# A nanobody against an acidic surface of an actinomycete reductase

The site on this target, a reductase from Actinomycetes or possibly one domain of it, posed a mixed chemical problem. A helix displayed leucine and phenylalanine among several glutamates, beside a cysteine-rich loop, so a binder had to accommodate nonpolar surface and negative charge together. All structures and binding effects described here were computed rather than measured.

Target sequence: MPKVTYTLPDGTERTVEASDGESVMESSVRNNLPGILAECGGNCSCATCHVYVDPAWRHLFDEPTDEEAELLEFAEGAREESRLACQLVVRDACDGVRVTVVSG

Starting nanobody: ELQLVESGGGLVQAGGSLTVSCAASGFTVEDYPMGWSRQAPGKERELVAMIRQYGPNRYADTVEGRFTISRDNAKNTLYLQMNSLKPEDTAMYYCVAFVLGLEGRRVRLYRYWGQGTQVTVSG

In silico complex, binder last:
Amino acid sequence: MPKVTYTLPDGTERTVEASDGESVMESSVRNNLPGILAECGGNCSCATCHVYVDPAWRHLFDEPTDEEAELLEFAEGAREESRLACQLVVRDACDGVRVTVVSG
Amino acid sequence: ELQLVESGGGLVQAGGSLTVSCAASGFTVEDYPMGWSRQAPGKERELVAMIRQYGPNRYADTVEGRFTISRDNAKNTLYLQMNSLKPEDTAMYYCVAFVLGLEGRRVRLYRYWGQGTQVTVSG
């Protein structure tokens, strides 16, 4: 099972085992990680699940859709590494991926 | 069914103010990111203001300080207060909602627009 490491808003790191095919958001909710859970209420309905994806892993995810890109343009702290966690599908090849939860 | 209906557009003199409204049905405005886009003649559609479930409202640089987005959750309605209007603000203004849905087993983000309301700034 691919491992995902989250850097949380308080600077601590949590590593979880994700199921192949689940999103970075779903893994965080299933493991009760703070930051993302508080923004989304656990239903993946908020475009506030903003993370930075480690550049070494970024190309392993699908390109953002126009919808995601437009929301990110208006996200505080947006940069090249920015993605919405609900749109990042984890596969076995993503094992070891690192993301940083963006406090907003 | 999800619907967005804009209203309140019209003709206004430069320097004036106008508020446009967006009545939503089929979803609750406070549950999703929402915003206002505009399209001037011969130009691409431009998102100018955004309000989200949490966090500060955000604005395009061209309107910051002049436009204010807000919502009335009891009326399920989104607003854009436009002050110090300029001729370059002339455009069709569209309410937009970013809604999550399923595409097969995956969560996907969709954009929905209304039909728009025309704002014309003369002079």
């Amino acid at each position: 099972m691919p491992k995902v490491t989250y850097t949380l808003p308080d600077g601590t790191e949590r590593t979880v085992e994700a199921s192949d095919g689940e999103s970075v958001m779903e893994s965080s909710v299933r493991n009760n990680l703070p930051g993302i859970l508080a923004e989304c209420g656990g239903n993946c309905s908020c475009a506030t699940c903003h993370v930075y994806v480690d550049p070494a892993w970024r190309h392993l995810f699908d390109e953002p859709t126009d919808e995601e890109a437009e929301l990110l343009e208006f996200a505080e702290g947006a940069r090249e590494e920015s993605r919405l966690a609900c749109q990042l599908v984890v596969r076995d090849a993503c094992d070891g991926v690192r993301v940083t939860v963006v406090s907003g | 069914e999800l619907q967005l209906v804009e209203s309140g557009g019209g003709l206004v003199q430069a320097g004036g103010s106008l508020t446009v409204s967006c009545a939503a049905s089929g979803f609750t405005v406070e549950d999703y990111p929402m915003g206002w886009s505009r399209q001037a003649p011969g130009k691409e559609r431009e998102l100018v203001a955004m309000i989200r479930q949490y966090g500060p409202n955000r604005y395009a640089d061209t309107v910051e300080g002049r436009f204010t987005i807000s919502r009335d959750n009891a009326k399920n309605t989104l607003y854009l207060q436009m002050n110090s209007l300029k001729p370059e603000d002339t455009a069709m203004y569209y309410c937009v909602a970013f809604v999550l849905g399923l595409e097969g087993r995956r969560v996907r983000l969709y954009r929905y627009w209304g039909q728009g309301t025309q704002v014309t700034v003369s002079g």

Numbering is sequential along each chain and follows no antibody scheme. Initially, the binder's CDR3 met the target helix around Glu67, Glu70 and Leu71, while CDR2 and a framework leucine covered target Phe74. Each candidate was built on and compared with the best design so far, called the reference.

## CDR3 and CDR2 around the acidic helix

In the calculations, V107E appeared to be neutral for binding. Val107 in CDR3 had only grazed target Cys86 and Gln87, whereas Glu107 made a backbone hydrogen bond to Gln87, and binder Leu100 gained contact with target Cys46. These additions brought no evident benefit, and the mutation was not kept.

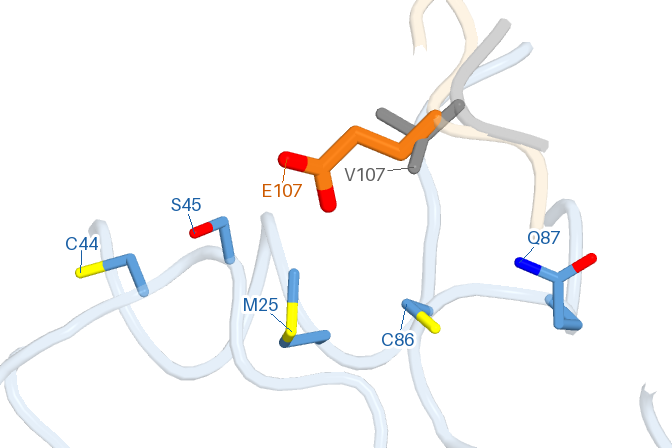
V107E is shown near target Cys86 and Gln87, with the old side chain gray, the new one orange and target residues blue. These views use one predicted model apiece and draw its polar contacts as dashes; some don't hold up in repeat predictions, and the text doesn't count them.

When G55Y and R58Y were tried together, modelled binding dropped sharply. In CDR2, Gly55 had made no stable contact, but Arg58 had rested on target Phe74 and formed a salt bridge with Glu76. The candidate could not be placed reliably on the target. Lost charge pairing or added bulk could have been responsible.

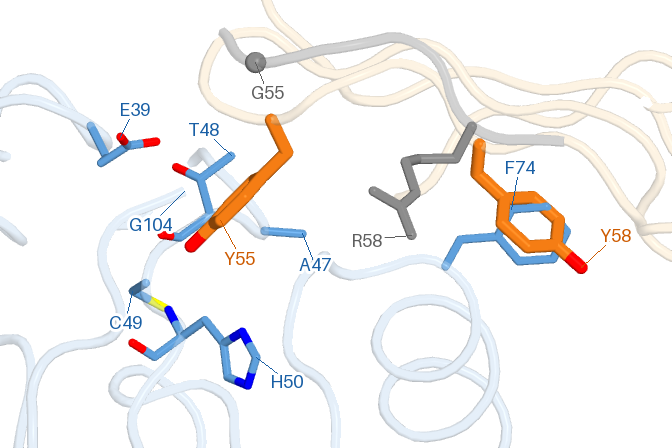
G55Y and R58Y are overlaid on the reference pose, with target residues including Glu39, Thr48 and Phe74.

The expectation from modelling was that R52N, G55H and R111H greatly weakened binding. Binder Arg52 had lain against target Thr48, and binder Arg111 had contacted target Glu67 while pairing with Glu70. No dependable pose emerged. Removing two arginines facing an acidic protein was a plausible cost, though it could not be separated from the replacement of Gly55.

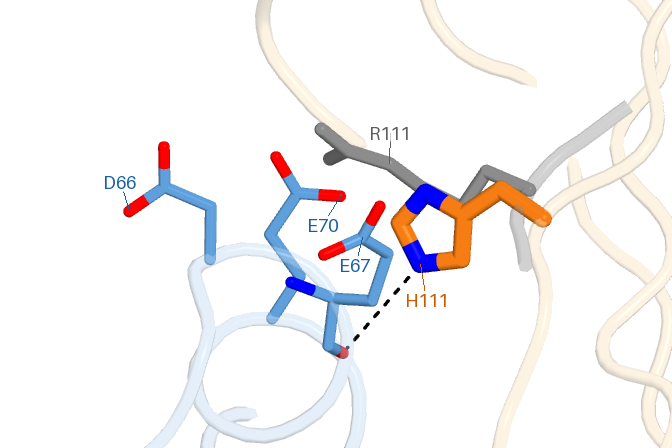
R111H is shown beside target Asp66, Glu67 and Glu70.

In this binder, L109Q alone was predicted to reduce binding severely. Leu109 in CDR3 had nestled against target Glu67, Glu68 and Leu71, and the glutamine variant had no well-defined binding mode. Glutamate has a nonpolar stem beneath its charged tip, so this patch probably suited a hydrocarbon side chain better than an amide.

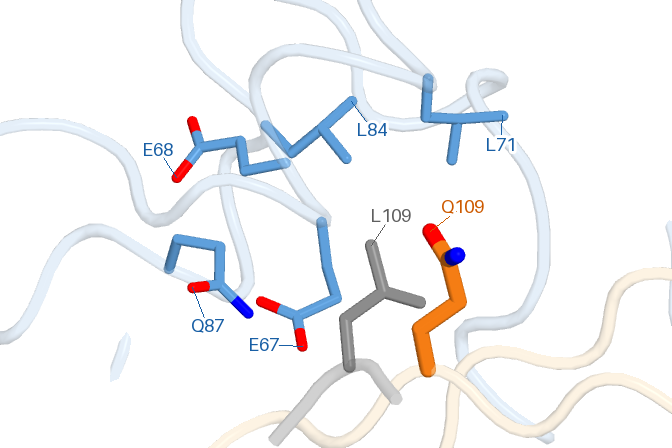
L109Q is shown among target Glu67, Glu68, Leu71, Leu84 and Gln87.

## CDR1 and CDR2 beside the cysteine-rich loop

With D31L, predicted affinity was maintained. Both aspartate and leucine at this CDR1 position merely brushed target Ser45. Elsewhere, binder Val107 gained a backbone hydrogen bond to target Gln87, and binder Arg58 lost its salt bridge to target Glu76. The starting design remained the reference.

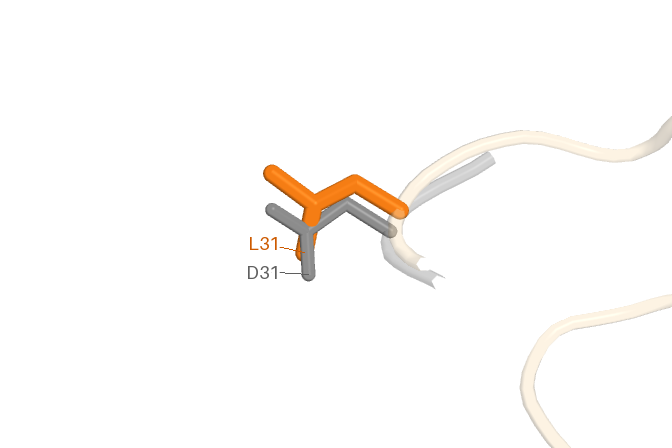
D31L is shown with no target residue close enough to be drawn.

Per the model, R52F with Q53P probably enhanced recognition of the target, and this candidate became the reference. Binder position 52 exchanged its contact with target Thr48 for packing against Leu71 and Phe74. Binder Pro53 took over Thr48, where the glutamine had only skimmed target Ser45 and Cys46. An aromatic ring on the helix's nonpolar face and a proline restraining CDR2 could both have helped, but neither was tested alone.

Binder Pro33 and Leu100 also gained contacts with target Thr48 and Ala47, respectively, and the backbone bond from binder Val107 to target Gln87 formed. Binder Met50 and Leu109 lost contact with target Leu71.

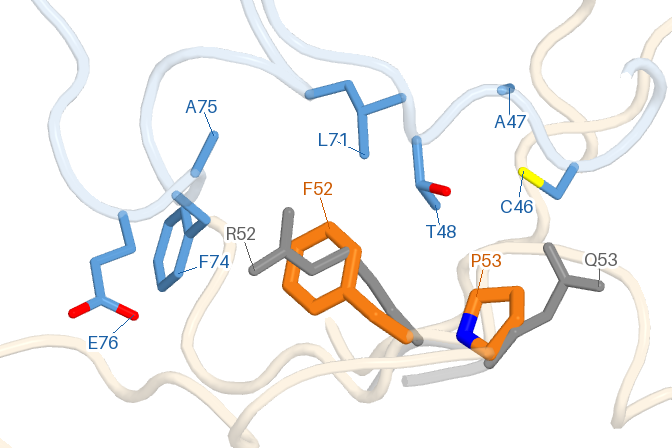
R52F and Q53P are shown with target residues including Thr48, Leu71 and Phe74.

## The helix face and its margins

In the calculations, F98K, L100A and L109R together appeared to compromise binding severely. In CDR3, Phe98 had covered target Glu67, Glu70 and Leu71, Leu100 had met target Ser45, Ala47 and Cys86, and Leu109 had touched target Glu67 and Glu68. No credible complex was obtained, suggesting that added positive charge could not replace this nonpolar packing.

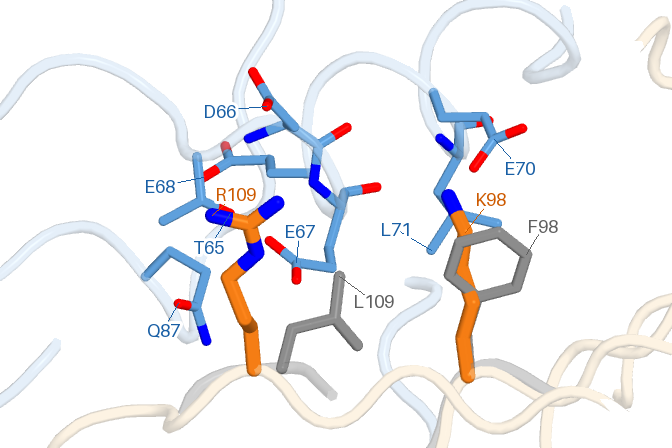
L109R and F98K are overlaid on the reference pose near target Glu67, Glu68, Glu70 and Leu71.

When P56L, Y59N and R111Q were tried, modelled binding held steady, and the reference was retained. Binder Leu56 preserved the contact with target Glu76, and position 59 stayed marginal to target Phe74. Binder Gln111 still lay against target Glu67 but replaced the salt bridge to Glu70 with a hydrogen bond. Among other adjustments, framework Arg45 paired with target Glu70, which may have compensated.

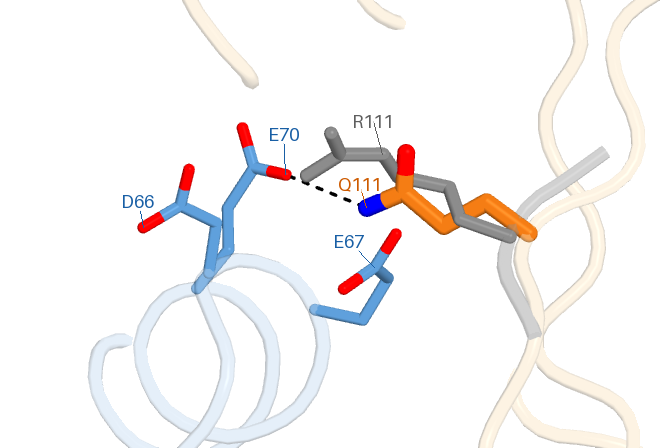
R111Q is shown beside target Asp66, Glu67 and Glu70.

R58K with R106K was expected to leave binding unchanged, and neither was kept. Binder Lys58 stayed on target Phe74, trading a hydrogen bond to that residue's backbone for a salt bridge with Glu76. Binder Lys106 gave up packing against target Val89 and only grazed Asp62. Both mutations preserved charge, which may explain the tolerance.

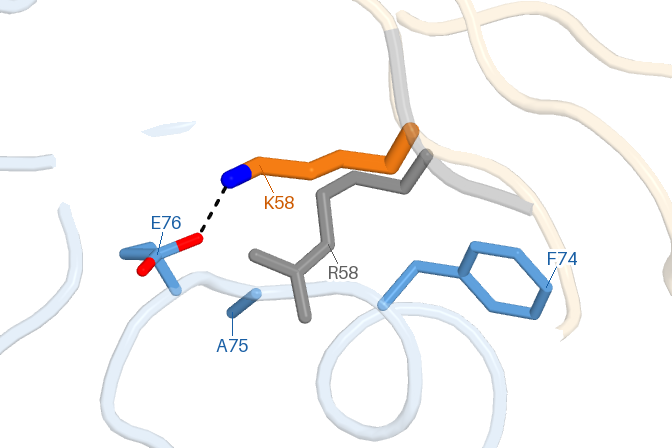
R58K is shown with target Phe74, Ala75 and Glu76.

In this binder, M50Y with F98R greatly reduced predicted binding. Binder Met50 had contacted target Phe74, and binder Phe98 had spanned target Glu67, Glu70 and Leu71. The candidate had no trustworthy pose. Crowding by the tyrosine or a charge placed against target Leu71 could each have contributed.

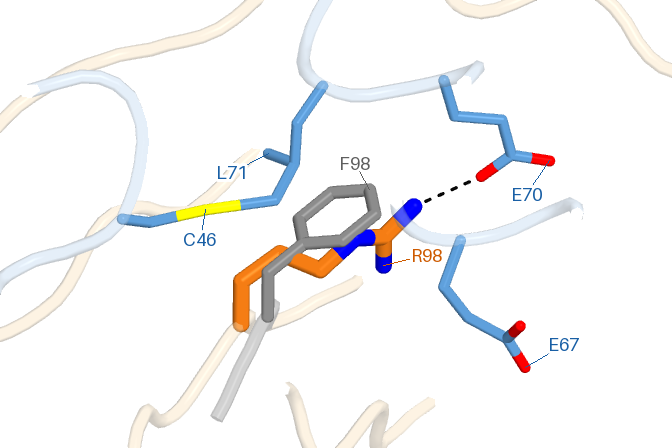
F98R is shown with target Cys46, Glu67, Glu70 and Leu71.

With Y32N, R58W and L109R, computed affinity worsened. Binder Asn32 lost the tyrosine's contact with target Ser45, while binder Trp58 stayed on target Phe74 without the backbone hydrogen bond. Binder Arg109 left the helix glutamates and hydrogen-bonded to the backbone of target Asn43 and Cys44. The pose shifted, and binder Pro33 separated from target Ala47 and Thr48. The new polar contacts apparently did not repay the lost packing.

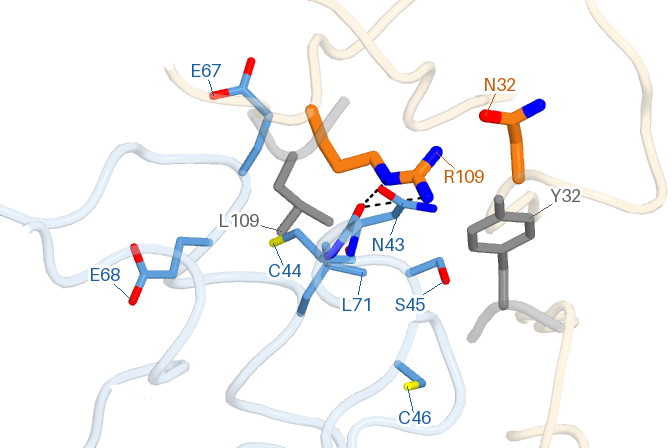
L109R and Y32N are shown with target residues including Asn43, Cys44, Ser45 and Glu67.

## The rim near target Gln87 and Ser45

Per the model, V107L probably left recognition intact, and the reference stood. Binder Leu107 made the same backbone hydrogen bond to target Gln87 as valine had. A main-chain interaction would be largely indifferent to the side chain, consistent with the earlier tolerance of glutamate.

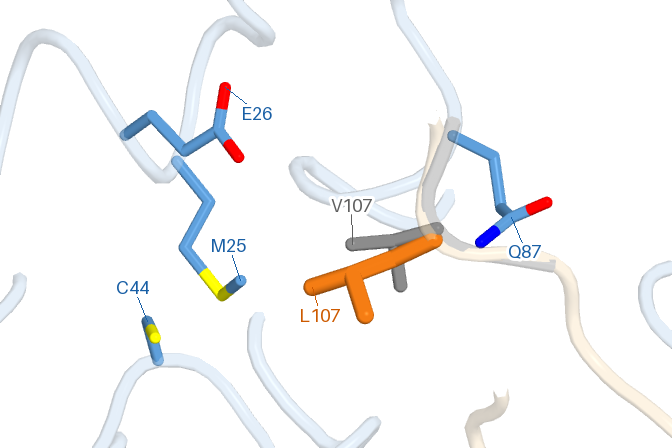
V107L is shown near target Met25, Glu26, Cys44 and Gln87.

In the calculations, R108Y appeared to be neutral and was not adopted. Either side chain at this CDR3 position made only glancing contact with target Gln87. Changes elsewhere, including a new salt bridge between binder Arg105 and target Glu26, produced no net advantage.

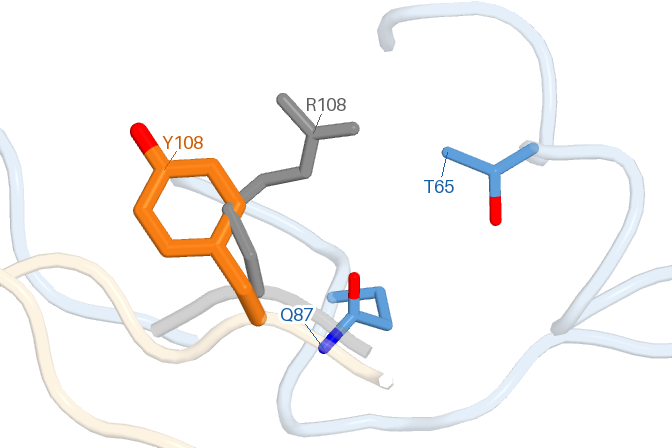
R108Y is shown near target Thr65 and Gln87.

When D31V was tried, modelled binding held steady, so aspartate stayed. Binder Asp31 had lain at the fringe of target Ser45 and Cys46, and valine made no persistent contact. Together with D31L, this suggested that the position contributed little.

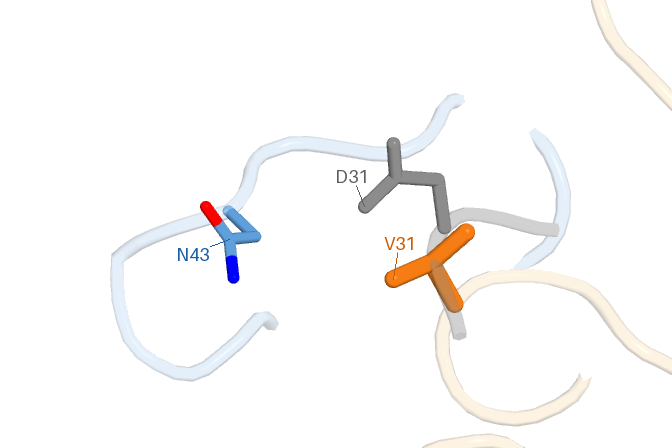
D31V is shown near target Asn43.

The expectation from modelling was that Y32H, R58G and V107L strengthened binding, and all three entered the reference. Binder His32 and Gly58 retained only faint contact with target Ser45 and Phe74, respectively, while binder Leu107 kept the backbone bond to target Gln87. Framework Ala60 gained packing against target Phe74, and binder Pro33 lost target Thr48. These contacts did not readily explain the gain. Because V107L had been neutral alone, the other mutations or the combination were the likelier source.

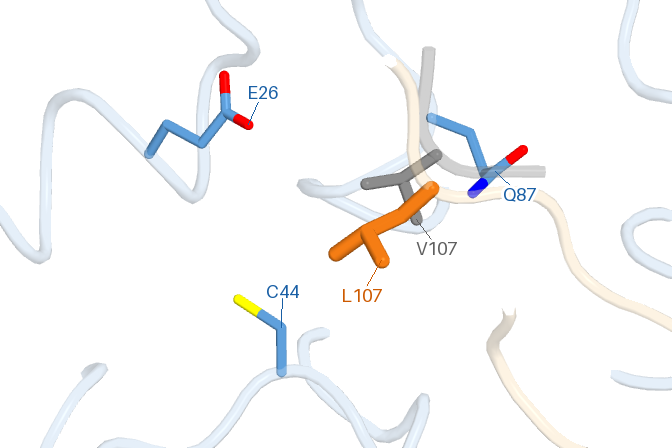
V107L is shown with target Glu26, Cys44 and Gln87.

## Contacts around target Leu71 and Phe74

In this binder, L109I was predicted to boost binding, and it was carried forward. Binder Leu109 had contacted target Glu67, Glu68 and, in the current reference, Leu71. Isoleucine kept these partners and also reached target Gln87, although binder Phe52 lost contact with target Leu71. Since the two side chains are nonpolar isomers, the gain probably reflected shape, with branching nearer the backbone fitting this patch better.

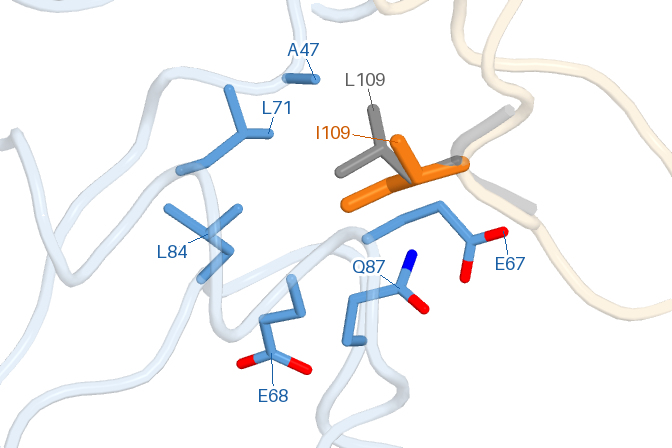
L109I is shown among target Ala47, Glu67, Glu68, Leu71, Leu84 and Gln87.

With G58R and R105G, predicted affinity worsened. The restored binder Arg58 lay on target Phe74 and hydrogen-bonded to the Ala75 backbone, but binder Phe52 lost target Ala75 and binder Arg111 lost its salt bridge to target Glu67. Binder position 105 had no stable contact before or after, although glycine there removed a charge and might have loosened CDR3. Either mutation could have been responsible.

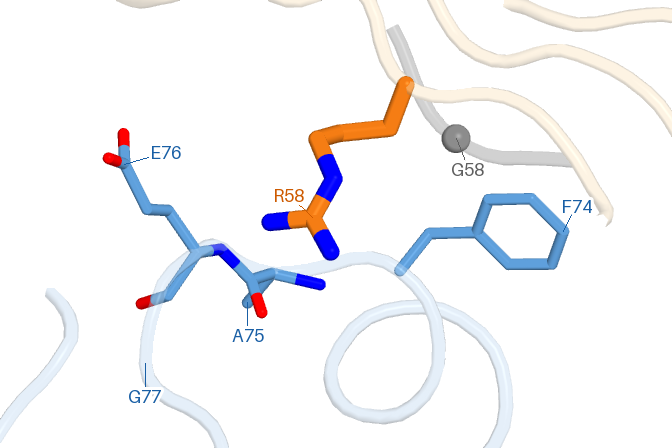
G58R is shown beside target Phe74, Ala75, Glu76 and Gly77.

Per the model, I109H probably impaired recognition. Binder His109 kept contact with target Leu71 but lost Glu67, Glu68 and Gln87, and binder Leu100 parted from target Cys86. A new salt bridge from binder Arg108 to target Glu67 did not offset this. The flat, polar ring seemed a poorer fit than an aliphatic side chain.

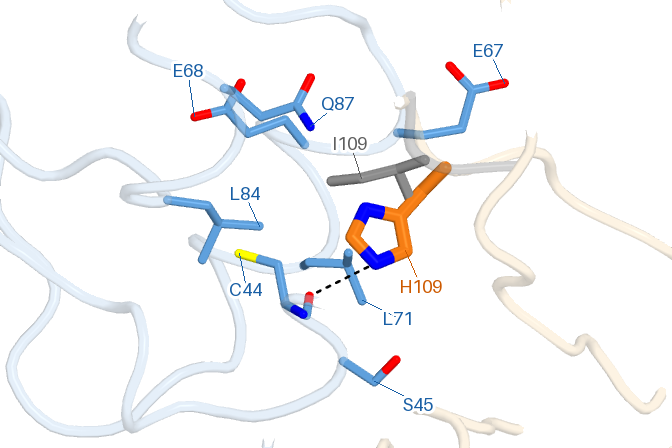
I109H is shown with target residues including Glu67, Glu68, Leu71 and Gln87.

In the calculations, F52M, P56Q and F98I appeared to compromise binding severely. Binder Met52 contacted target Leu71 instead of Phe74 and Ala75, while binder Gln56 and Ile98 scarcely reached target Glu76 and Leu71, respectively. Binder Tyr54 moved from target Glu39 to Cys46, and the salt bridge between binder Arg111 and target Glu67 was among further losses. Removing both aromatic rings plausibly left the helix poorly covered, though no mutation was isolated.

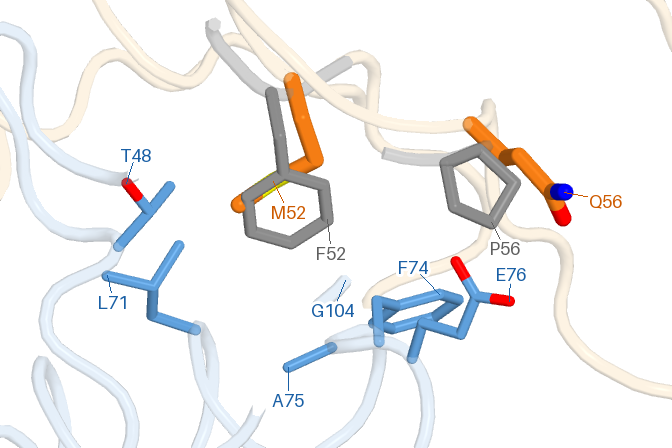
F52M and P56Q are shown with target residues including Leu71, Phe74, Ala75 and Glu76.

## The whole interface

The best design carried Y32H, R52F, Q53P, R58G, V107L and L109I. Its predicted binding was far better than that of the starting nanobody, with moderate confidence in the modelled interface.

Final sequence: ELQLVESGGGLVQAGGSLTVSCAASGFTVEDHPMGWSRQAPGKERELVAMIFPYGPNGYADTVEGRFTISRDNAKNTLYLQMNSLKPEDTAMYYCVAFVLGLEGRRLRIYRYWGQGTQVTVSG

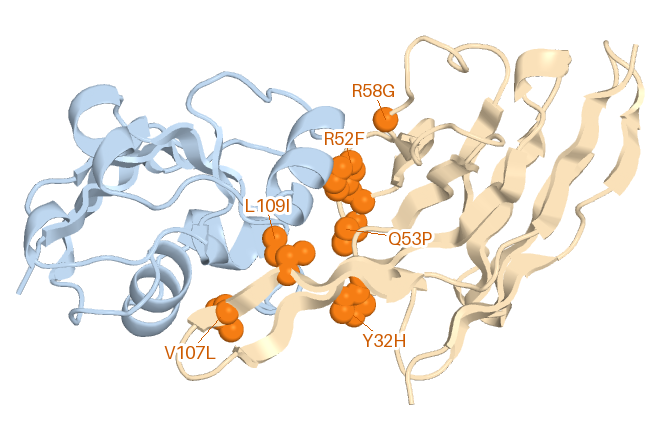
The final complex is shown with the target pale blue, the binder pale orange and side chains that differ from the start as orange spheres.

The predictions favored nonpolar packing along the target helix, with charge pairing alongside it. The clearest preference was at binder position 109, where isoleucine outperformed leucine and polar replacements fared badly. Elsewhere in CDR3, the favored design placed aromatic Phe98 over target Glu67, Glu70 and Leu71, and aliphatic Leu100 against target Ser45, Ala47 and Cys86. Binder Arg111 paired with target Glu67 and Glu70, although glutamine was tolerated in one combination. Binder position 107 bonded through the backbone and accepted each side chain tried.

In CDR2, the predictions favored Phe52 with Pro53, covering target Phe74, Ala75 and Thr48, while binder Leu47, Met50 and Ala60 also gathered around target Phe74. Glycine at binder position 58 accompanied the better designs, but the evidence there, as at 52, 53, 98 and 100, came only from combined mutations. Changes at binder positions 31 and 108 offered little. The main thing to avoid, by these predictions, was replacing the binder's central hydrophobic residues with polar or positively charged ones, however acidic the target surface looked.